Student: The target is a DUF4377 domain-containing protein from Hymenobacter: MKAIPLLALATVSLLTVSSSCHKKEDVSPASDLTSGRLVKLETTLDGTGQNPRPRWRIDVTPLSLAGYQGTLYQQVKTFSLPATADYQVGQTITFHYQLVPYAQQTPWKTQYEWLAVPAMPPGATALPEITLTDTSK

The starting nanobody, numbered sequentially along its chain, is: QVKLQESGGGLVQPGESLTLSCAVSVRVGRLARVGWYRQAPGKQREMVASIYFRGYKRYLDSVKGRFTVSRDNTKNTVKLQMNSLKPEDTAIYYCNAFEETYDSNYNYWGQGTQVTVSS

Tutor: Every structure and outcome here comes from computation, and none has been measured in an experiment.

Student: What does the first trial, Y52->N/Y102->I, do to the nanobody?

Tutor: It is predicted to weaken binding greatly. In the parent, Y52 in CDR2 rests against the target's T43, L45 and P52, while Y102 in CDR3 hydrogen-bonds to the target's R57 and lies against Y112, G123 and A124. With both rings gone, the variant has no reliable pose, and either substitution could be responsible.

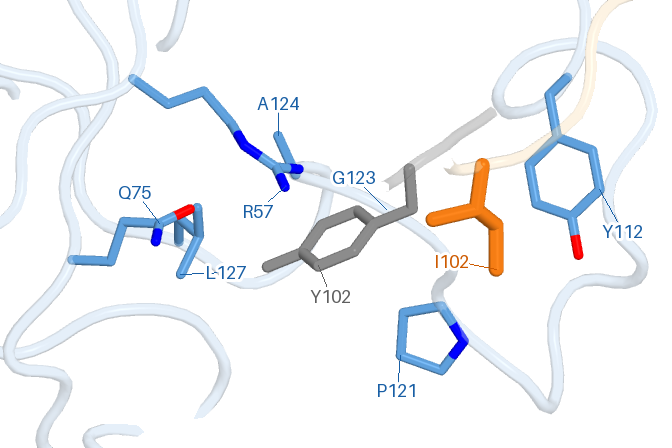
Y102->I near the target's R57, Y112 and A124, with the old side chain gray, the new one orange and target residues blue. Throughout, dashed lines are the polar contacts of just the one model drawn; the text counts only contacts that most of the models share.

Student: How about F53->R/S104->E?

Tutor: Predicted binding is sharply reduced, and the complex becomes uncertain. F53 in CDR2 sits among the target's L45, T110, Q111 and W114, whereas S104 in CDR3 only grazes the target's K40. A charge probably suits the largely nonpolar surroundings of F53 poorly, though the pair cannot be separated.

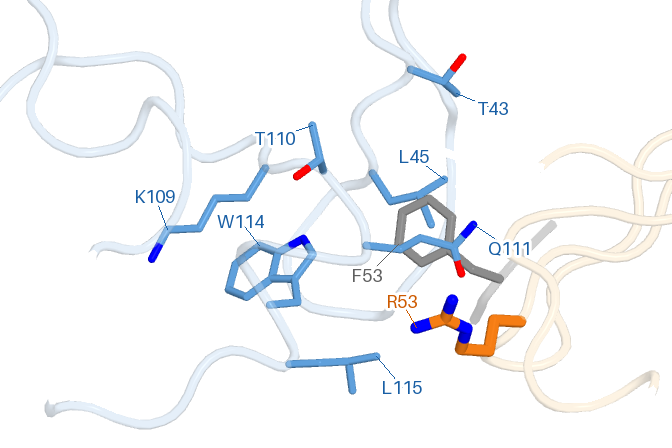
F53->R beside the target's L45, T110, Q111 and W114.

Student: And R33->K/Y102->L?

Tutor: Predicted binding is about unchanged, so the parent stays. In CDR1, R33 hardly reaches the target's T43, and K33 finds no stable partner. L102 gives up tyrosine's side-chain contacts with the target's R57 but keeps the backbone hydrogen bond to it, along with packing against Y112, G123 and A124. The hydroxyl therefore seems dispensable.

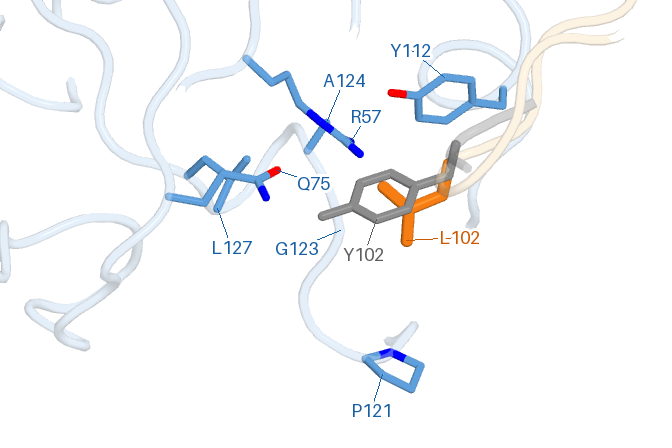
Y102->L among the target's R57, Y112, G123 and A124.

Student: What happens with Y52->R alone?

Tutor: It is predicted to bind worse. Arginine still touches the target's L45 but loses T43 and P52. The binder's E100 gains a salt bridge to the target's K40, but other contacts slip, including a backbone hydrogen bond from the binder's G29 to the target's Q111. A flat ring likely covers this patch better than a flexible, charged chain.

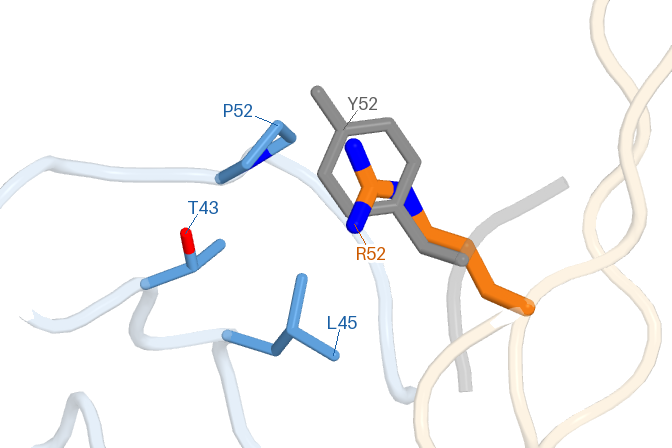
Y52->R next to the target's T43, L45 and P52.

Student: What about E100->D/N105->D in CDR3?

Tutor: That scores below the parent. E100 hydrogen-bonds to both the backbone and side chain of the target's T43. The shorter D100 loses those bonds and, despite a salt bridge to the target's K40, sits near the like-charged E42. D105 also drops asparagine's hydrogen bonds to the target's K40 and L41 backbone. These losses plausibly outweigh the salt bridge.

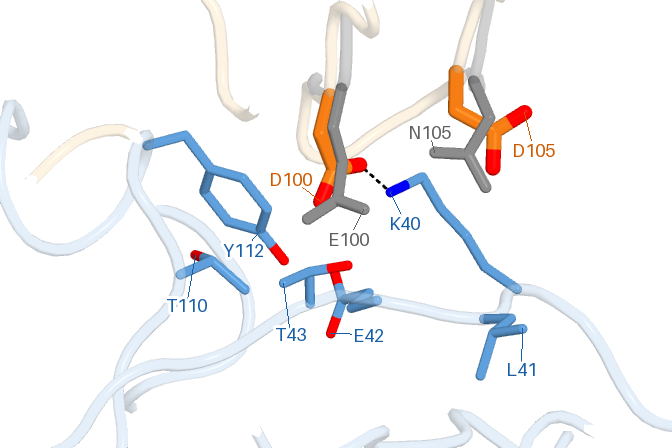
E100->D/N105->D along the target's K40, L41, E42 and T43.

Student: How does Y56->L in CDR2 fare?

Tutor: It scores level with the parent and is not kept. Leucine leans on the target's Q50 and P52 just as tyrosine does, while nearby contacts trade small gains and losses. Nonpolar bulk appears sufficient here.

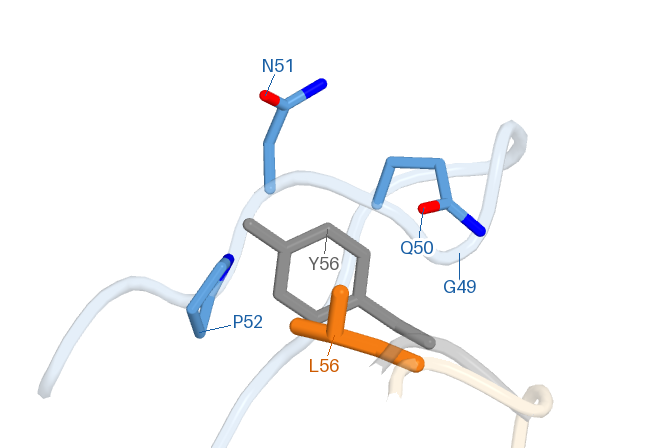
Y56->L against the target's Q50 and P52.

Student: And Y102->W/S104->Y?

Tutor: The pair is predicted to strengthen binding and becomes the parent. W102 retains the backbone hydrogen bond to the target's R57, packs against R57 and Y112, and reaches L127 in place of G123 and A124. Y104, like serine, only brushes the target's K40. The contacts point toward the broader tryptophan ring, but neither substitution is tested alone.

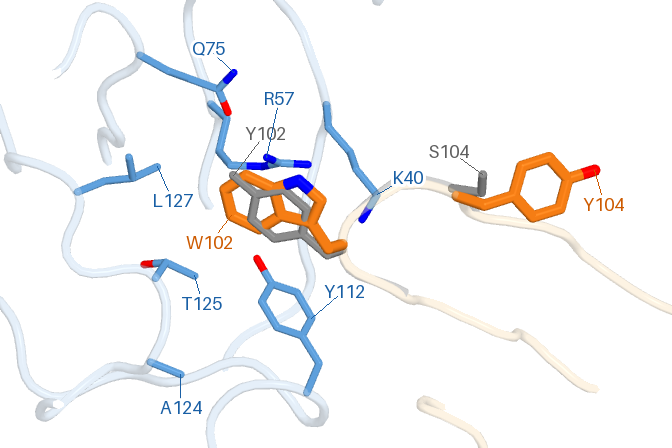
Y102->W/S104->Y with the target's K40, R57, Y112 and L127.

Student: What comes of L31->F/N105->L?

Tutor: Predicted binding falls steeply. Position 31 in CDR1 skims the target's Q111 either way, although the binder's R30 loses its backbone hydrogen bond to that residue. L105 touches the target's K40, but its side chain cannot replace asparagine's hydrogen bonds to K40 and L41. Either loop could account for the drop.

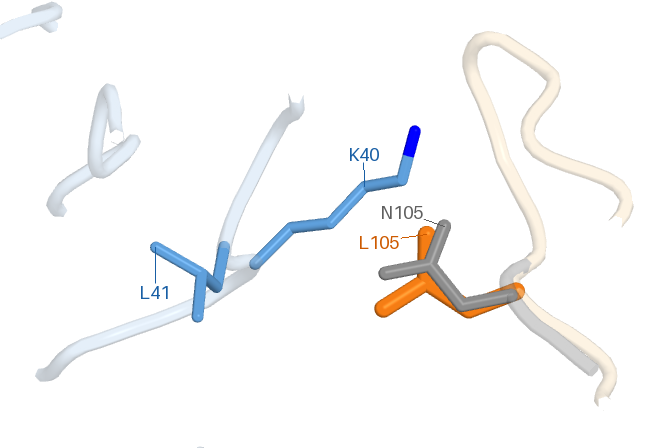
N105->L beside the target's K40 and L41.

Student: What does R54->T do in CDR2?

Tutor: Predicted binding is improved, and this is the new parent. Arginine lies against the target's L45, G49 and W114. Threonine keeps the L45 and G49 contacts and adds a hydrogen bond to the G49 backbone. A short polar side chain seems to fit this target loop well, even though the binder's A32 loses a backbone hydrogen bond to the target's Q111.

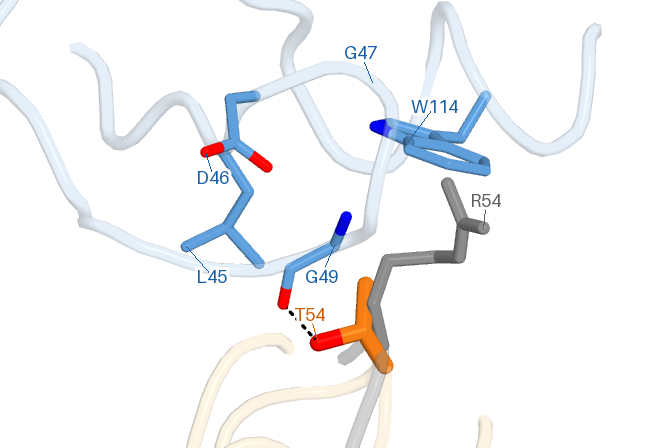
R54->T near the target's L45, G49 and W114.

Student: How about Y52->L/Y56->N?

Tutor: This is predicted to bind far worse, with no dependable pose. Both tyrosines press on the target's P52, with Y52 also covering T43 and L45, and Y56 covering Q50. Aromatic rings often stack well on proline, and leucine's success in matching tyrosine at 56 need not extend to 52, or to a polar asparagine. The blame cannot be divided.

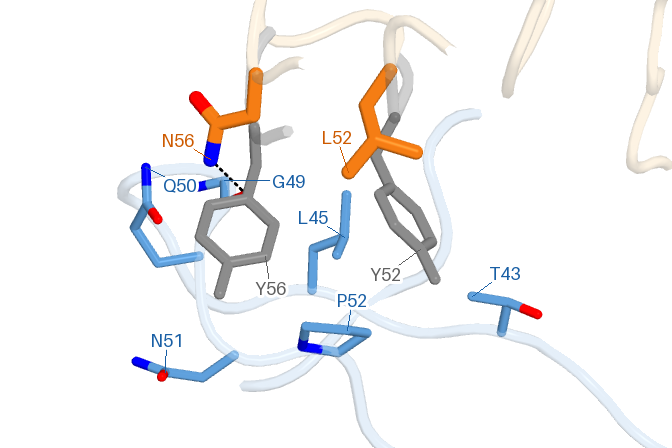
Y52->L/Y56->N around the target's T43, L45, Q50 and P52.

Student: And R30->K/D103->Y?

Tutor: It scores above the parent and replaces it. K30 in CDR1 makes the same backbone hydrogen bond to the target's Q111 as arginine. D103 in CDR3 is only at the fringe of the target's K40, and Y103 also lightly meets A119 and P121. The binder's T101 and W102 gain packing on the target's P118 and M120, respectively. CDR3 may settle better against this nonpolar loop, though neither substitution earns separate credit.

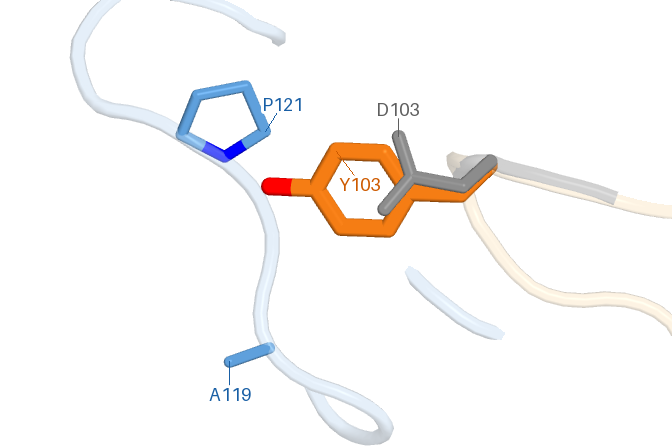
D103->Y near the target's A119 and P121.

Student: What happens with F53->Y/N105->L?

Tutor: Predicted binding is greatly reduced, and no trustworthy pose emerges. Tyrosine adds a hydroxyl where F53 meets the target's L45, Q111 and W114, and leucine again removes the amide that bonds to the target's K40 and L41. N105->L has now accompanied steep losses with different partners, which makes it a suspect without clearing Y53.

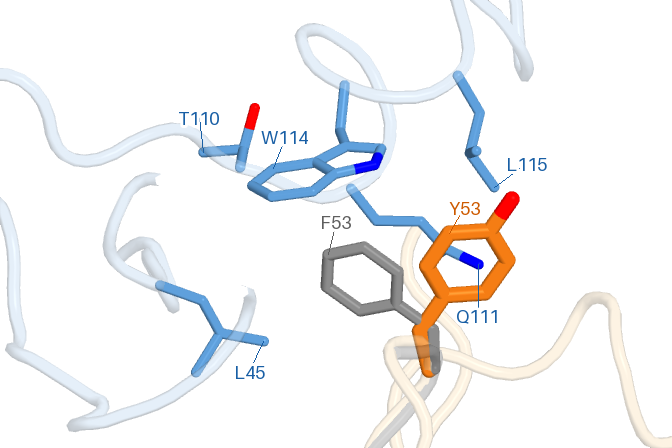
F53->Y, laid onto the parent's pose, with the target's L45, Q111 and W114.

Student: What about T54->S/E100->W?

Tutor: It scores far below the parent, leaving the binder's placement unclear. Serine keeps a hydroxyl but lacks the methyl of T54, which in this parent touches the target's L45, G49 and W114. Tryptophan removes the carboxylate that now both pairs with the target's K40 and hydrogen-bonds to T43. That looks the harsher substitution, but this is an inference.

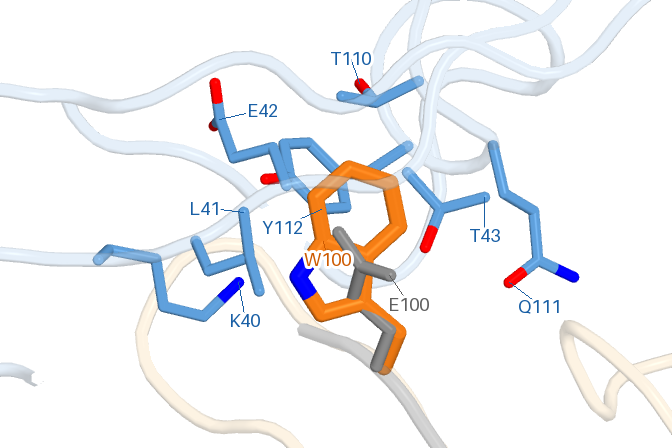
E100->W, laid onto the parent's pose, by the target's K40, E42, T43 and Y112.

Student: And K30->G?

Tutor: Predicted binding is essentially the same, so lysine stays. Glycine preserves the hydrogen bond to the target's Q111. Since arginine, lysine and glycine all make it through the backbone, the side chain seems to matter little.

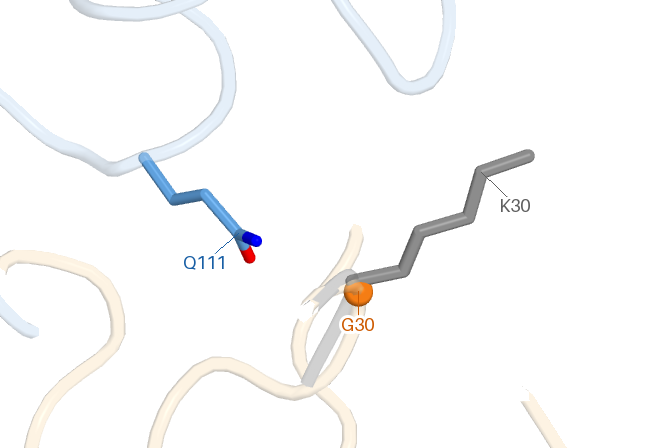
K30->G next to the target's Q111.

Student: How does Y104->R/N105->R fare?

Tutor: It is predicted to weaken binding severely, and no convincing complex forms. Y104 only skirts the target's K40, but N105 hydrogen-bonds to it and to the L41 backbone. Arginines here replace that amide and bring positive charge toward a lysine, so lost bonds and repulsion may both contribute.

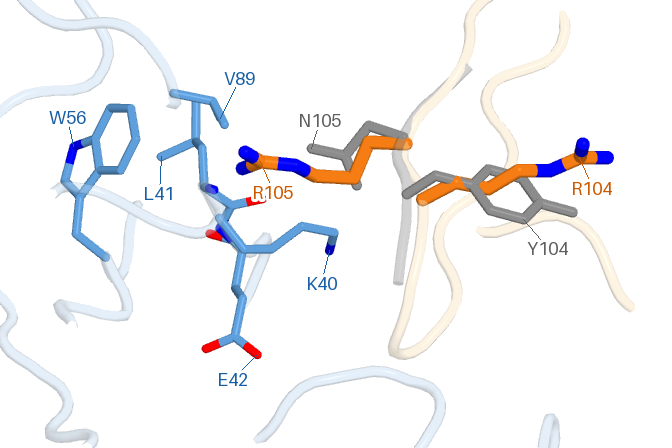
Y104->R/N105->R, laid onto the parent's pose, near the target's K40, L41 and E42.

Student: Which design is best overall?

Tutor: The one carrying R30->K/R54->T/Y102->W/D103->Y/S104->Y. It is predicted to bind far better than the start, with a confidently modelled interface: QVKLQESGGGLVQPGESLTLSCAVSVRVGKLARVGWYRQAPGKQREMVASIYFTGYKRYLDSVKGRFTVSRDNTKNTVKLQMNSLKPEDTAIYYCNAFEETWYYNYNYWGQGTQVTVSS

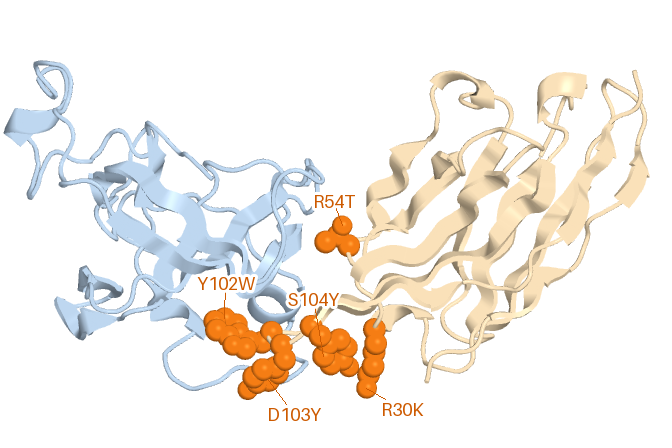
The whole final complex, with the target pale blue, the binder pale orange and side chains that differ from the start as orange spheres.

Student: So what does this target want from a binder?

Tutor: The predictions favor an interface carried by CDR2 and CDR3. In CDR2, they favor rings at 52 and 53 over the target's L45, P52 and W114, threonine at 54 bonding to the target's G49 backbone, and tyrosine or leucine at 56. In CDR3, they favor E100 and N105 as polar partners for the target's strand from K40 to T43, and a large hydrophobic residue at 102 against the target's R57 and Y112. The best design has tryptophan there, followed by tyrosines at 103 and 104 that make little direct contact. Position 30 needs only its backbone.

They disfavor arginine at 52. With less certainty, because those substitutions come in pairs, they also disfavor small or charged replacements for the rings at 52 and 53, shortening or enlarging E100, and giving up the amide at 105.